User: How can a small helical binder cover an exposed strip of leucine and valine while also satisfying the charged and polar groups around it? The target is a plasmid maintenance system antidote protein from Rhodospirillaceae.

Target sequence: MSAPDDKPHHPGETLARRFMEPNRLGINQLARALAVPPNRISAILSGQRSITADTALRLARFFDTTALYWMNLQARYDLALTQQVLGEELRTTLSTLKDHQRTPLDNSPVAETAPPPLSEQAP

Starting minibinder, 80 residues: SMTRAERVARALLRALERLGQDREASLVRYVLRRYANGKYTDEQFRKKAIKMFRIFLRFARERGDRETARAVEEALRELE

A model of the two together, with the target as the first chain:
Amino acid sequence: MSAPDDKPHHPGETLARRFMEPNRLGINQLARALAVPPNRISAILSGQRSITADTALRLARFFDTTALYWMNLQARYDLALTQQVLGEELRTTLSTLKDHQRTPLDNSPVAETAPPPLSEQAP
Amino acid sequence: SMTRAERVARALLRALERLGQDREASLVRYVLRRYANGKYTDEQFRKKAIKMFRIFLRFARERGDRETARAVEEALRELE
Repeated sequence: MSAPDDKPHHPGETLARRFMEPNRLGINQLARALAVPPNRISAILSGQRSITADTALRLARFFDTTALYWMNLQARYDLALTQQVLGEELRTTLSTLKDHQRTPLDNSPVAETAPPPLSEQAP
Repeated sequence: SMTRAERVARALLRALERLGQDREASLVRYVLRRYANGKYTDEQFRKKAIKMFRIFLRFARERGDRETARAVEEALRELE
């Protein structure tokens, strides 16, 4: 529980606890307000369904948030899960850009006059 | 002549797809693809599958997703 990369909650928990419960909204009421099937809401609340961009826009309109707020909650959850499953393997099987650029040997016809990085070209 | 671990992983993949668990499903596909490409021995694949499924179970339980948790529990029982 104390690690900085402890997993974030599923966005459905935030929807239930911070939005529906304080406003006394049930699943059917919210589904009607968003013009979506009730099963979409229940699936989001149970963690079975991700918040898509379409749903994020509807939630943002109804609850007066940005759509990006909901998309960020979903992205953080997805990244936490994926990091725990694949993080070590990706680190060991993929090179960084720097590692890729250290290709042994041949940049033979590489021009030495390549433009410098953008930060060095500032006026 | 698939191994038991591969059969269990493919069965869980189908269940995850039916449950709409796209992130978990894509992770199972990735690991299966690496196994098919010879990146793991049979025992390495089994250990990776068990580790991955335990993570899925923890996340599913914490979010209250009992249907996904049950599917993953069944898969773990068959591997362990």

Expert: It needs nonpolar side chains against target Leu81, Val85 and Leu86, and polar partners for target Lys7, Gln48, Asp78 and Glu89. All structures and effects of sequence changes here are inferred from a computer model, not measured.

User: Take Tyr40Met/Glu62Tyr in the binder. Loop residue Tyr40 hydrogen-bonds to target Glu89, and Glu62 on helix 3 forms a salt bridge with target Lys7.

Expert: This variant is predicted to bind more weakly, so the start remains the working design. Met40 finds no steady partner, and Tyr62 rests on target Pro8. New contacts elsewhere apparently cannot repay the lost polar pairings.

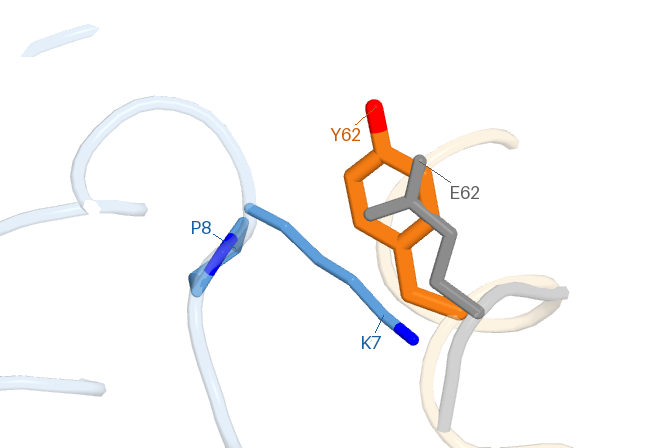
Glu62Tyr near target Lys7 and Pro8, with the old side chain gray, the new one orange and target residues blue. In every panel, a dashed line is a polar contact in that particular model; the text goes by what most predictions agree on, which may be fewer bonds.

User: What about Glu24Leu/Tyr30Leu on helix 2? Glu24 lies against target Leu81, and Tyr30 against target Leu86.

Expert: Predicted binding is much weaker. The model finds no reliable placement, so new contacts are unknown. Leucine may lack the ring's reach, or Glu24's charge may matter.

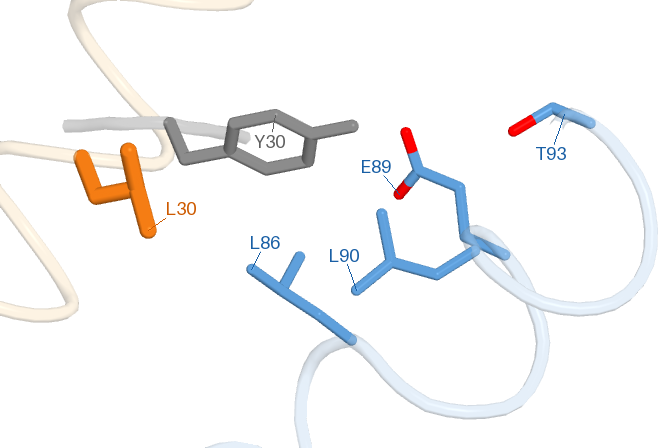
Tyr30Leu with target Leu86, Glu89, Leu90 and Thr93.

User: On helix 3, Lys48 pairs with target Glu89, Ile55 touches target Gln84 and Val85, and Phe59 sits among target Lys7, Tyr77, Ala80, Leu81 and Gln84. What does Lys48Glu/Ile55Asn/Phe59Pro do?

Expert: It is expected to bind far more weakly, with no dependable arrangement. Each replacement could contribute: glutamate would repel target Glu89, asparagine puts a polar group against valine, and proline disrupts helices.

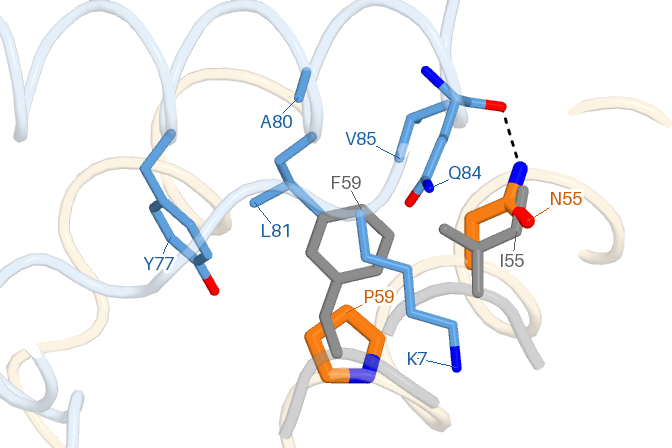
Phe59Pro and Ile55Asn with target Tyr77, Ala80, Leu81, Gln84 and Val85.

User: And Thr3Ser/Gln21Asp/Arg23Gly? Thr3 has no steady contact, Gln21 hydrogen-bonds to the backbone of target Gln48, and Arg23 forms a salt bridge with target Asp78.

Expert: The model predicts much weaker binding and cannot place the binder with confidence. Glycine cannot form the salt bridge and may loosen helix 2, while aspartate lacks glutamine's hydrogen-bond donor.

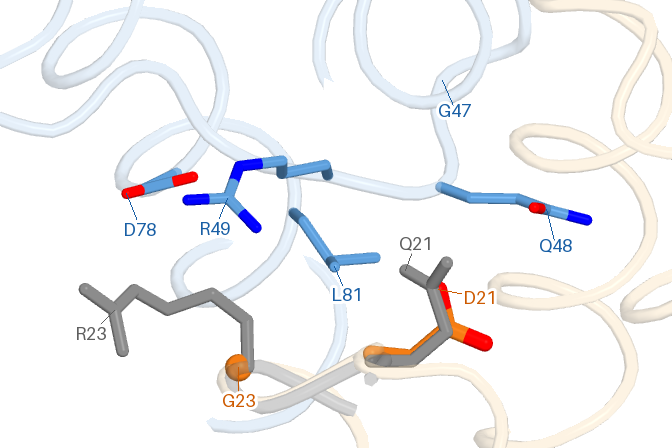
Gln21Asp and Arg23Gly overlaid on the working design's pose, near target Gln48 and Asp78.

User: How does Leu27Val/Phe59Arg/Arg63Lys fare? Leu27 meets target Thr82, Val85 and Leu86, and Phe59 covers target Ala80 and Leu81. Arg63 touches target His10 and hydrogen-bonds to target Tyr77 and the Gly47 backbone.

Expert: Binding is predicted to be far weaker, and the pose is uncertain. Plausibly valine is too short, arginine brings charge onto a nonpolar patch, and lysine cannot reproduce arginine's spread of hydrogen bonds.

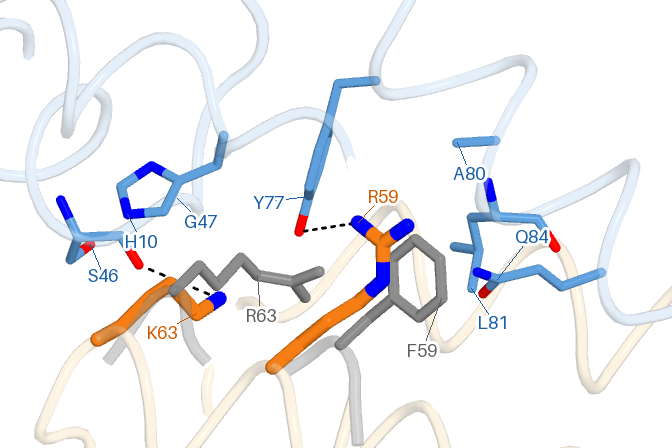
Phe59Arg and Arg63Lys with target His10, Gly47, Tyr77, Ala80 and Leu81.

User: Consider Arg58Tyr/Asp65Glu. Arg58 hydrogen-bonds to target Gln84 but sits near the like charge of target Lys7. Asp65, in a loop, hydrogen-bonds to target Gln48.

Expert: The pair is predicted to bind much more weakly, without a trustworthy pose. Any relief from repulsion seems outweighed, perhaps because both hydrogen bonds depend on side-chain shape.

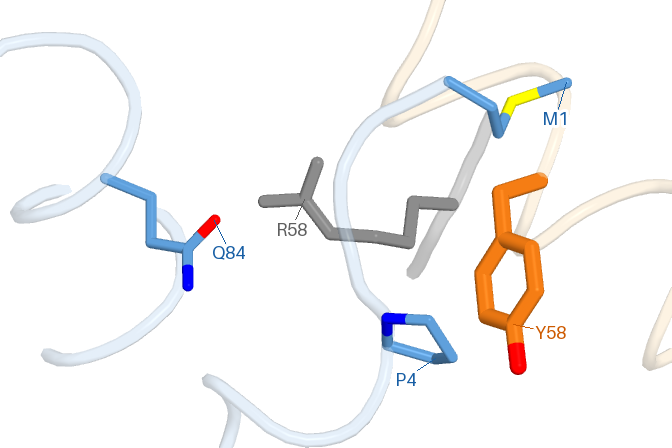
Arg58Tyr with target Met1, Pro4 and Gln84.

User: What happens with Gln21Ser/Arg23Gln/Arg63His? The old residues engage target Gln48, Asp78, and Gly47 with Tyr77, respectively.

Expert: Weaker binding is predicted. Ser21 keeps the backbone hydrogen bond, Gln23 touches target Asp78 without a salt bridge, and His63 turns to target Ser46 and Gln48. The binder shifts, and its Ile55 leaves target Val85. Losing the arginines' charge and reach may explain this.

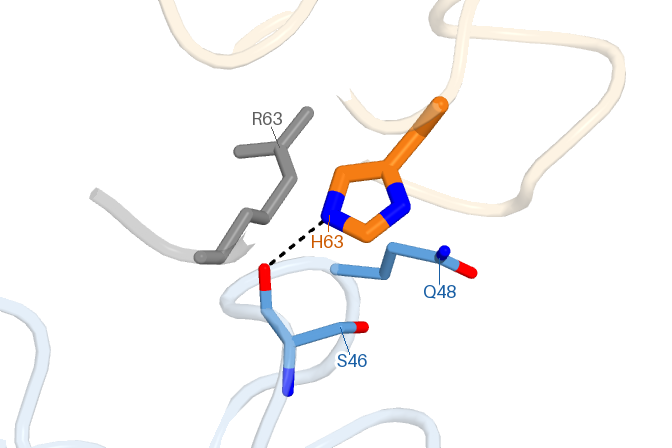
Arg63His near target Ser46 and Gln48, with the old binder overlaid on the new pose.

User: And Glu24Lys/Arg63Gln/Asp65Glu? Glu24 touches target Leu81, Arg63 links target Gly47 and Tyr77, and Asp65 bonds to target Gln48.

Expert: This variant is modelled as binding more weakly. Lys24 and Glu65 hydrogen-bond to target Tyr77, and Gln63 to the backbone of target His10. These bonds seem a poor trade for the original ones to target Gly47 and Gln48.

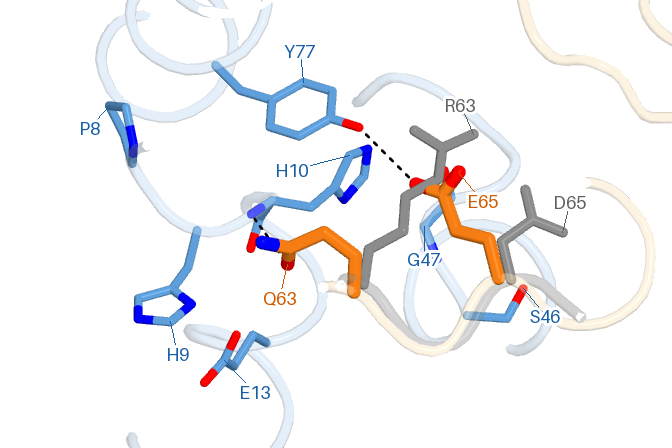
Arg63Gln and Asp65Glu with target His9, His10, Gly47 and Tyr77.

User: What about Arg23Lys/Val31Phe on helix 2? Arg23 pairs with target Asp78, while Val31 has no steady contact.

Expert: It is predicted to bind more tightly and becomes the working design. Lys23 keeps the salt bridge and adds a hydrogen bond to target Ser50, while Phe31 reaches target Leu86 and Glu89. The larger ring probably covers surface that valine leaves exposed, though either replacement could be responsible.

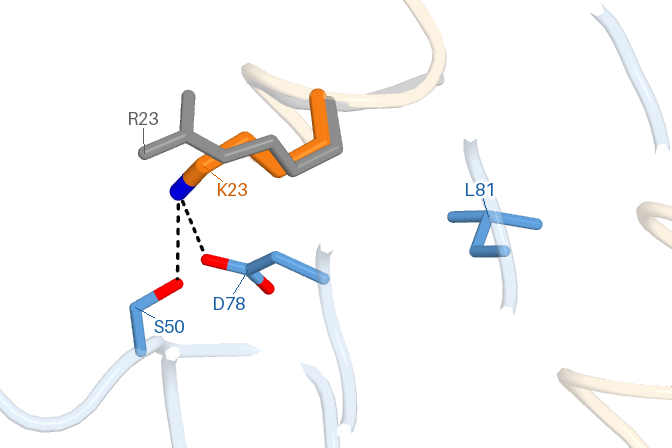
Arg23Lys with target Ser50, Asp78 and Leu81.

User: From there, how does Arg58Gln/Glu62Thr do? Arg58 bonds to target Gln84, and Glu62 pairs with target Lys7.

Expert: The prediction is weaker binding, so neither is kept. Gln58 only grazes target Gln84, and Thr62 hardly reaches target Lys7. Shorter, neutral side chains seem unable to sustain these links.

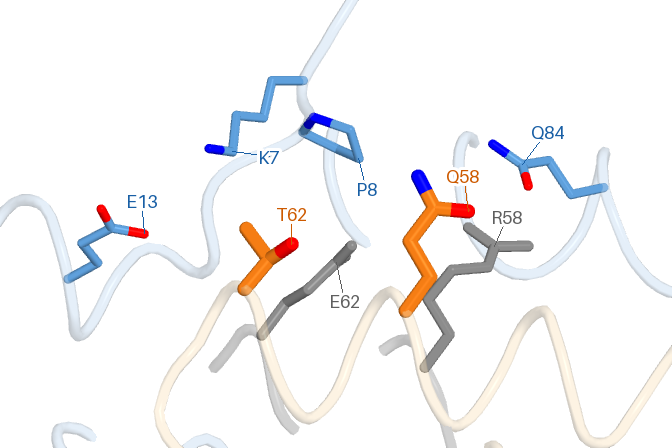
Glu62Thr and Arg58Gln with target Lys7, Pro8, Glu13 and Gln84.

User: Take Met52Val/Asp65Glu/Glu67Arg. Met52 rests on target Val85. Asp65 and helix 4's Glu67 hydrogen-bond to target Gln48, and Asp65's backbone also bonds to that of target Ser46.

Expert: Predicted binding becomes much weaker. Val52 still touches target Val85, but Glu65 merely leans on target Gln48, and Arg67 has no steady partner. The lost hydrogen bonds to this target loop are a likely cause.

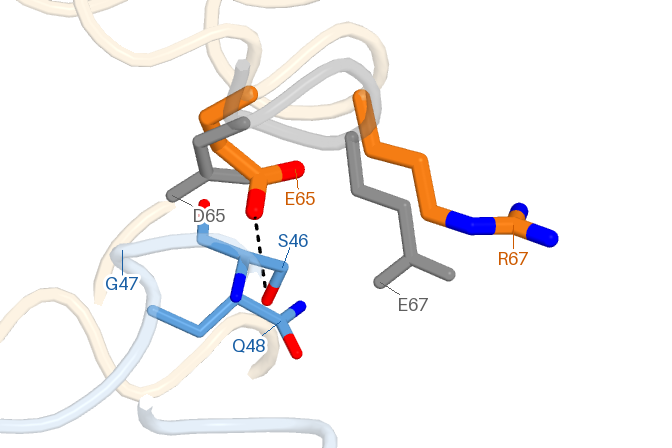
Asp65Glu and Glu67Arg with target Ser46, Gly47 and Gln48.

User: And Arg34His/Phe59His? Arg34 forms a salt bridge with target Glu89, and Phe59 nestles against target Tyr77, Ala80, Leu81 and Gln84.

Expert: Together they are expected to bind far more weakly. His34 loses target Glu89. His59 hydrogen-bonds to target Tyr77 and Gln84 but leaves Ala80, suggesting that a smaller, polar ring fills this spot poorly.

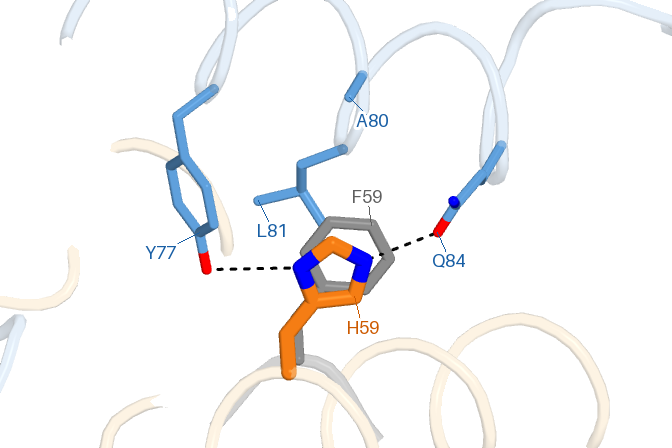
Phe59His with target Tyr77, Ala80, Leu81 and Gln84.

User: What does Glu24Ala/Ile55Ser/Glu62Leu do? Glu24 touches target Leu81, Ile55 meets target Gln84 and Val85, and Glu62 pairs with target Lys7.

Expert: Much weaker binding is predicted, and no convincing pose emerges. Alanine and serine probably leave gaps along the target helix, and leucine cannot form a salt bridge.

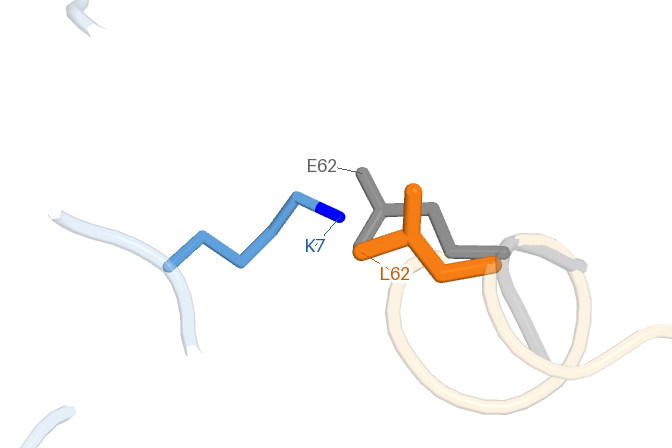
Glu62Leu near target Lys7, overlaid on the working design's pose.

User: How about Leu19Glu/Gln21Asn/Ala36Glu? Leu19 on helix 1 brushes target Gln48, Gln21 bonds to that residue's backbone, and Ala36 on helix 2 has no steady contact.

Expert: This variant is predicted to bind more tightly and takes over as the working design. Glu19 and Asn21 only skim target Gln48, and Glu36 has no steady partner. Binder Lys23 gains contact with target Leu81 but loses its bond to target Ser50. These contacts do not explain the gain.

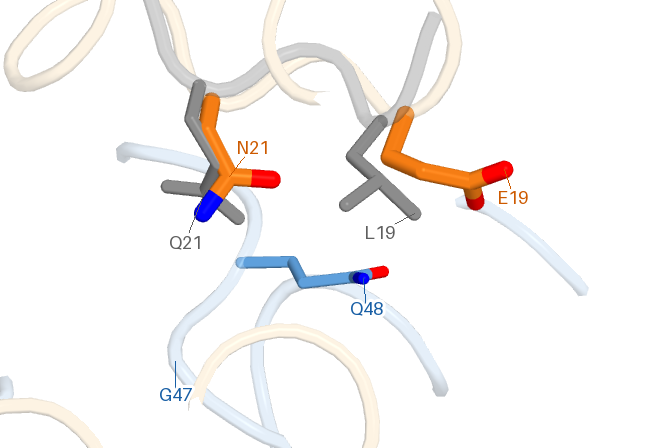
Gln21Asn and Leu19Glu with target Gly47 and Gln48.

User: And Phe59His/Glu67Gln on that design? Phe59 still covers target Tyr77, Ala80, Leu81 and Gln84, and Glu67 bonds to target Gln48.

Expert: The model has it binding far more weakly. Gln67 keeps the hydrogen bond, while His59 bonds to target Gln84 but gives up Tyr77 and Ala80. As with the earlier His59 variant, lost packing is the likelier cause, though it is not isolated.

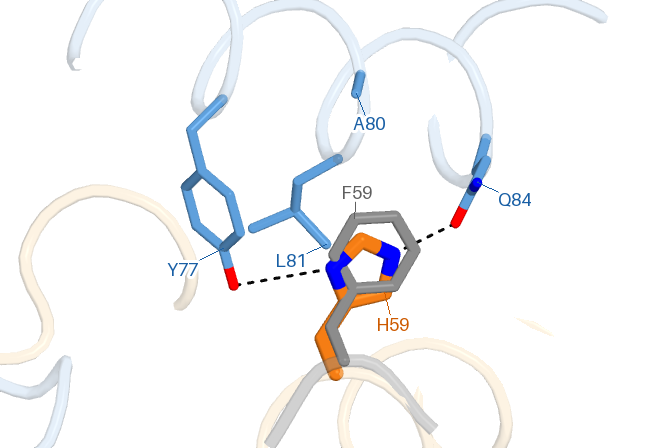
Phe59His with target Tyr77, Ala80, Leu81 and Gln84.

User: What about Glu24Asn/Phe31Gly/Phe56Met? Glu24 touches target Leu81, Phe31 covers target Val85, Leu86 and Glu89, and Phe56 lies on target Leu81 and Val85.

Expert: It is predicted to bind much more weakly, with no reliable placement. Removing both rings probably uncovers the nonpolar strip, and glycine may destabilize helix 2.

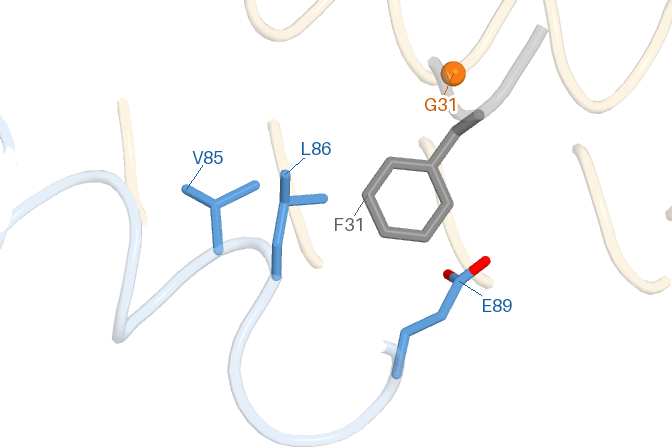
Phe31Gly with target Val85, Leu86 and Glu89.

User: Which design comes out best overall?

Expert: The one carrying Leu19Glu/Gln21Asn/Arg23Lys/Val31Phe/Ala36Glu. It has a confidently modelled interface and is predicted to bind far more tightly than the start.

Final sequence: SMTRAERVARALLRALEREGNDKEASLVRYFLRRYENGKYTDEQFRKKAIKMFRIFLRFARERGDRETARAVEEALRELE

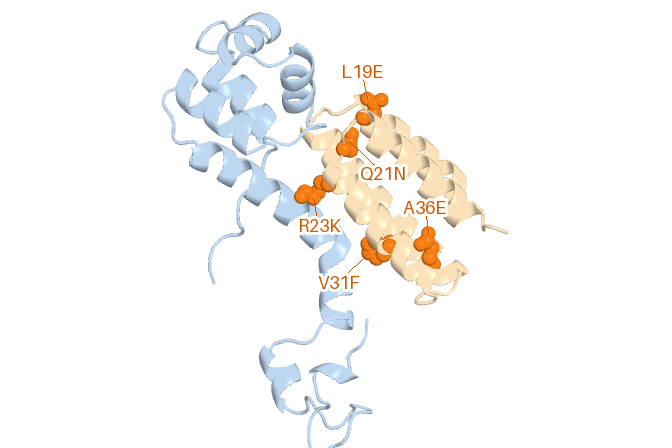
The final complex, with the target pale blue, the binder pale orange and side chains that differ from the start as orange spheres.

User: What does this target want from a binder?

Expert: Replacements come in groups, so single positions remain inferences. The predictions favor large nonpolar side chains from helices 2 and 3 along target Tyr77 to Leu86: binder Leu27, Tyr30, Phe31, Met52, Ile55, Phe56 and Phe59, with Glu24 also resting on target Leu81.

Around that strip, they favor matched polar partners. Binder Arg34, Tyr40 and Lys48 meet target Glu89, a positive residue at binder position 23 faces target Asp78, and binder Glu62 pairs with target Lys7. Binder Arg58 bonds to target Gln84, binder Arg63 links target Gly47 and Tyr77, and binder Asp65 and Glu67 sit at target Gln48.

They disfavor shrinking the nonpolar side chains, putting polar residues at binder positions 55 or 59, lengthening binder Asp65, removing salt bridges, and placing glycine or proline in the contact helices.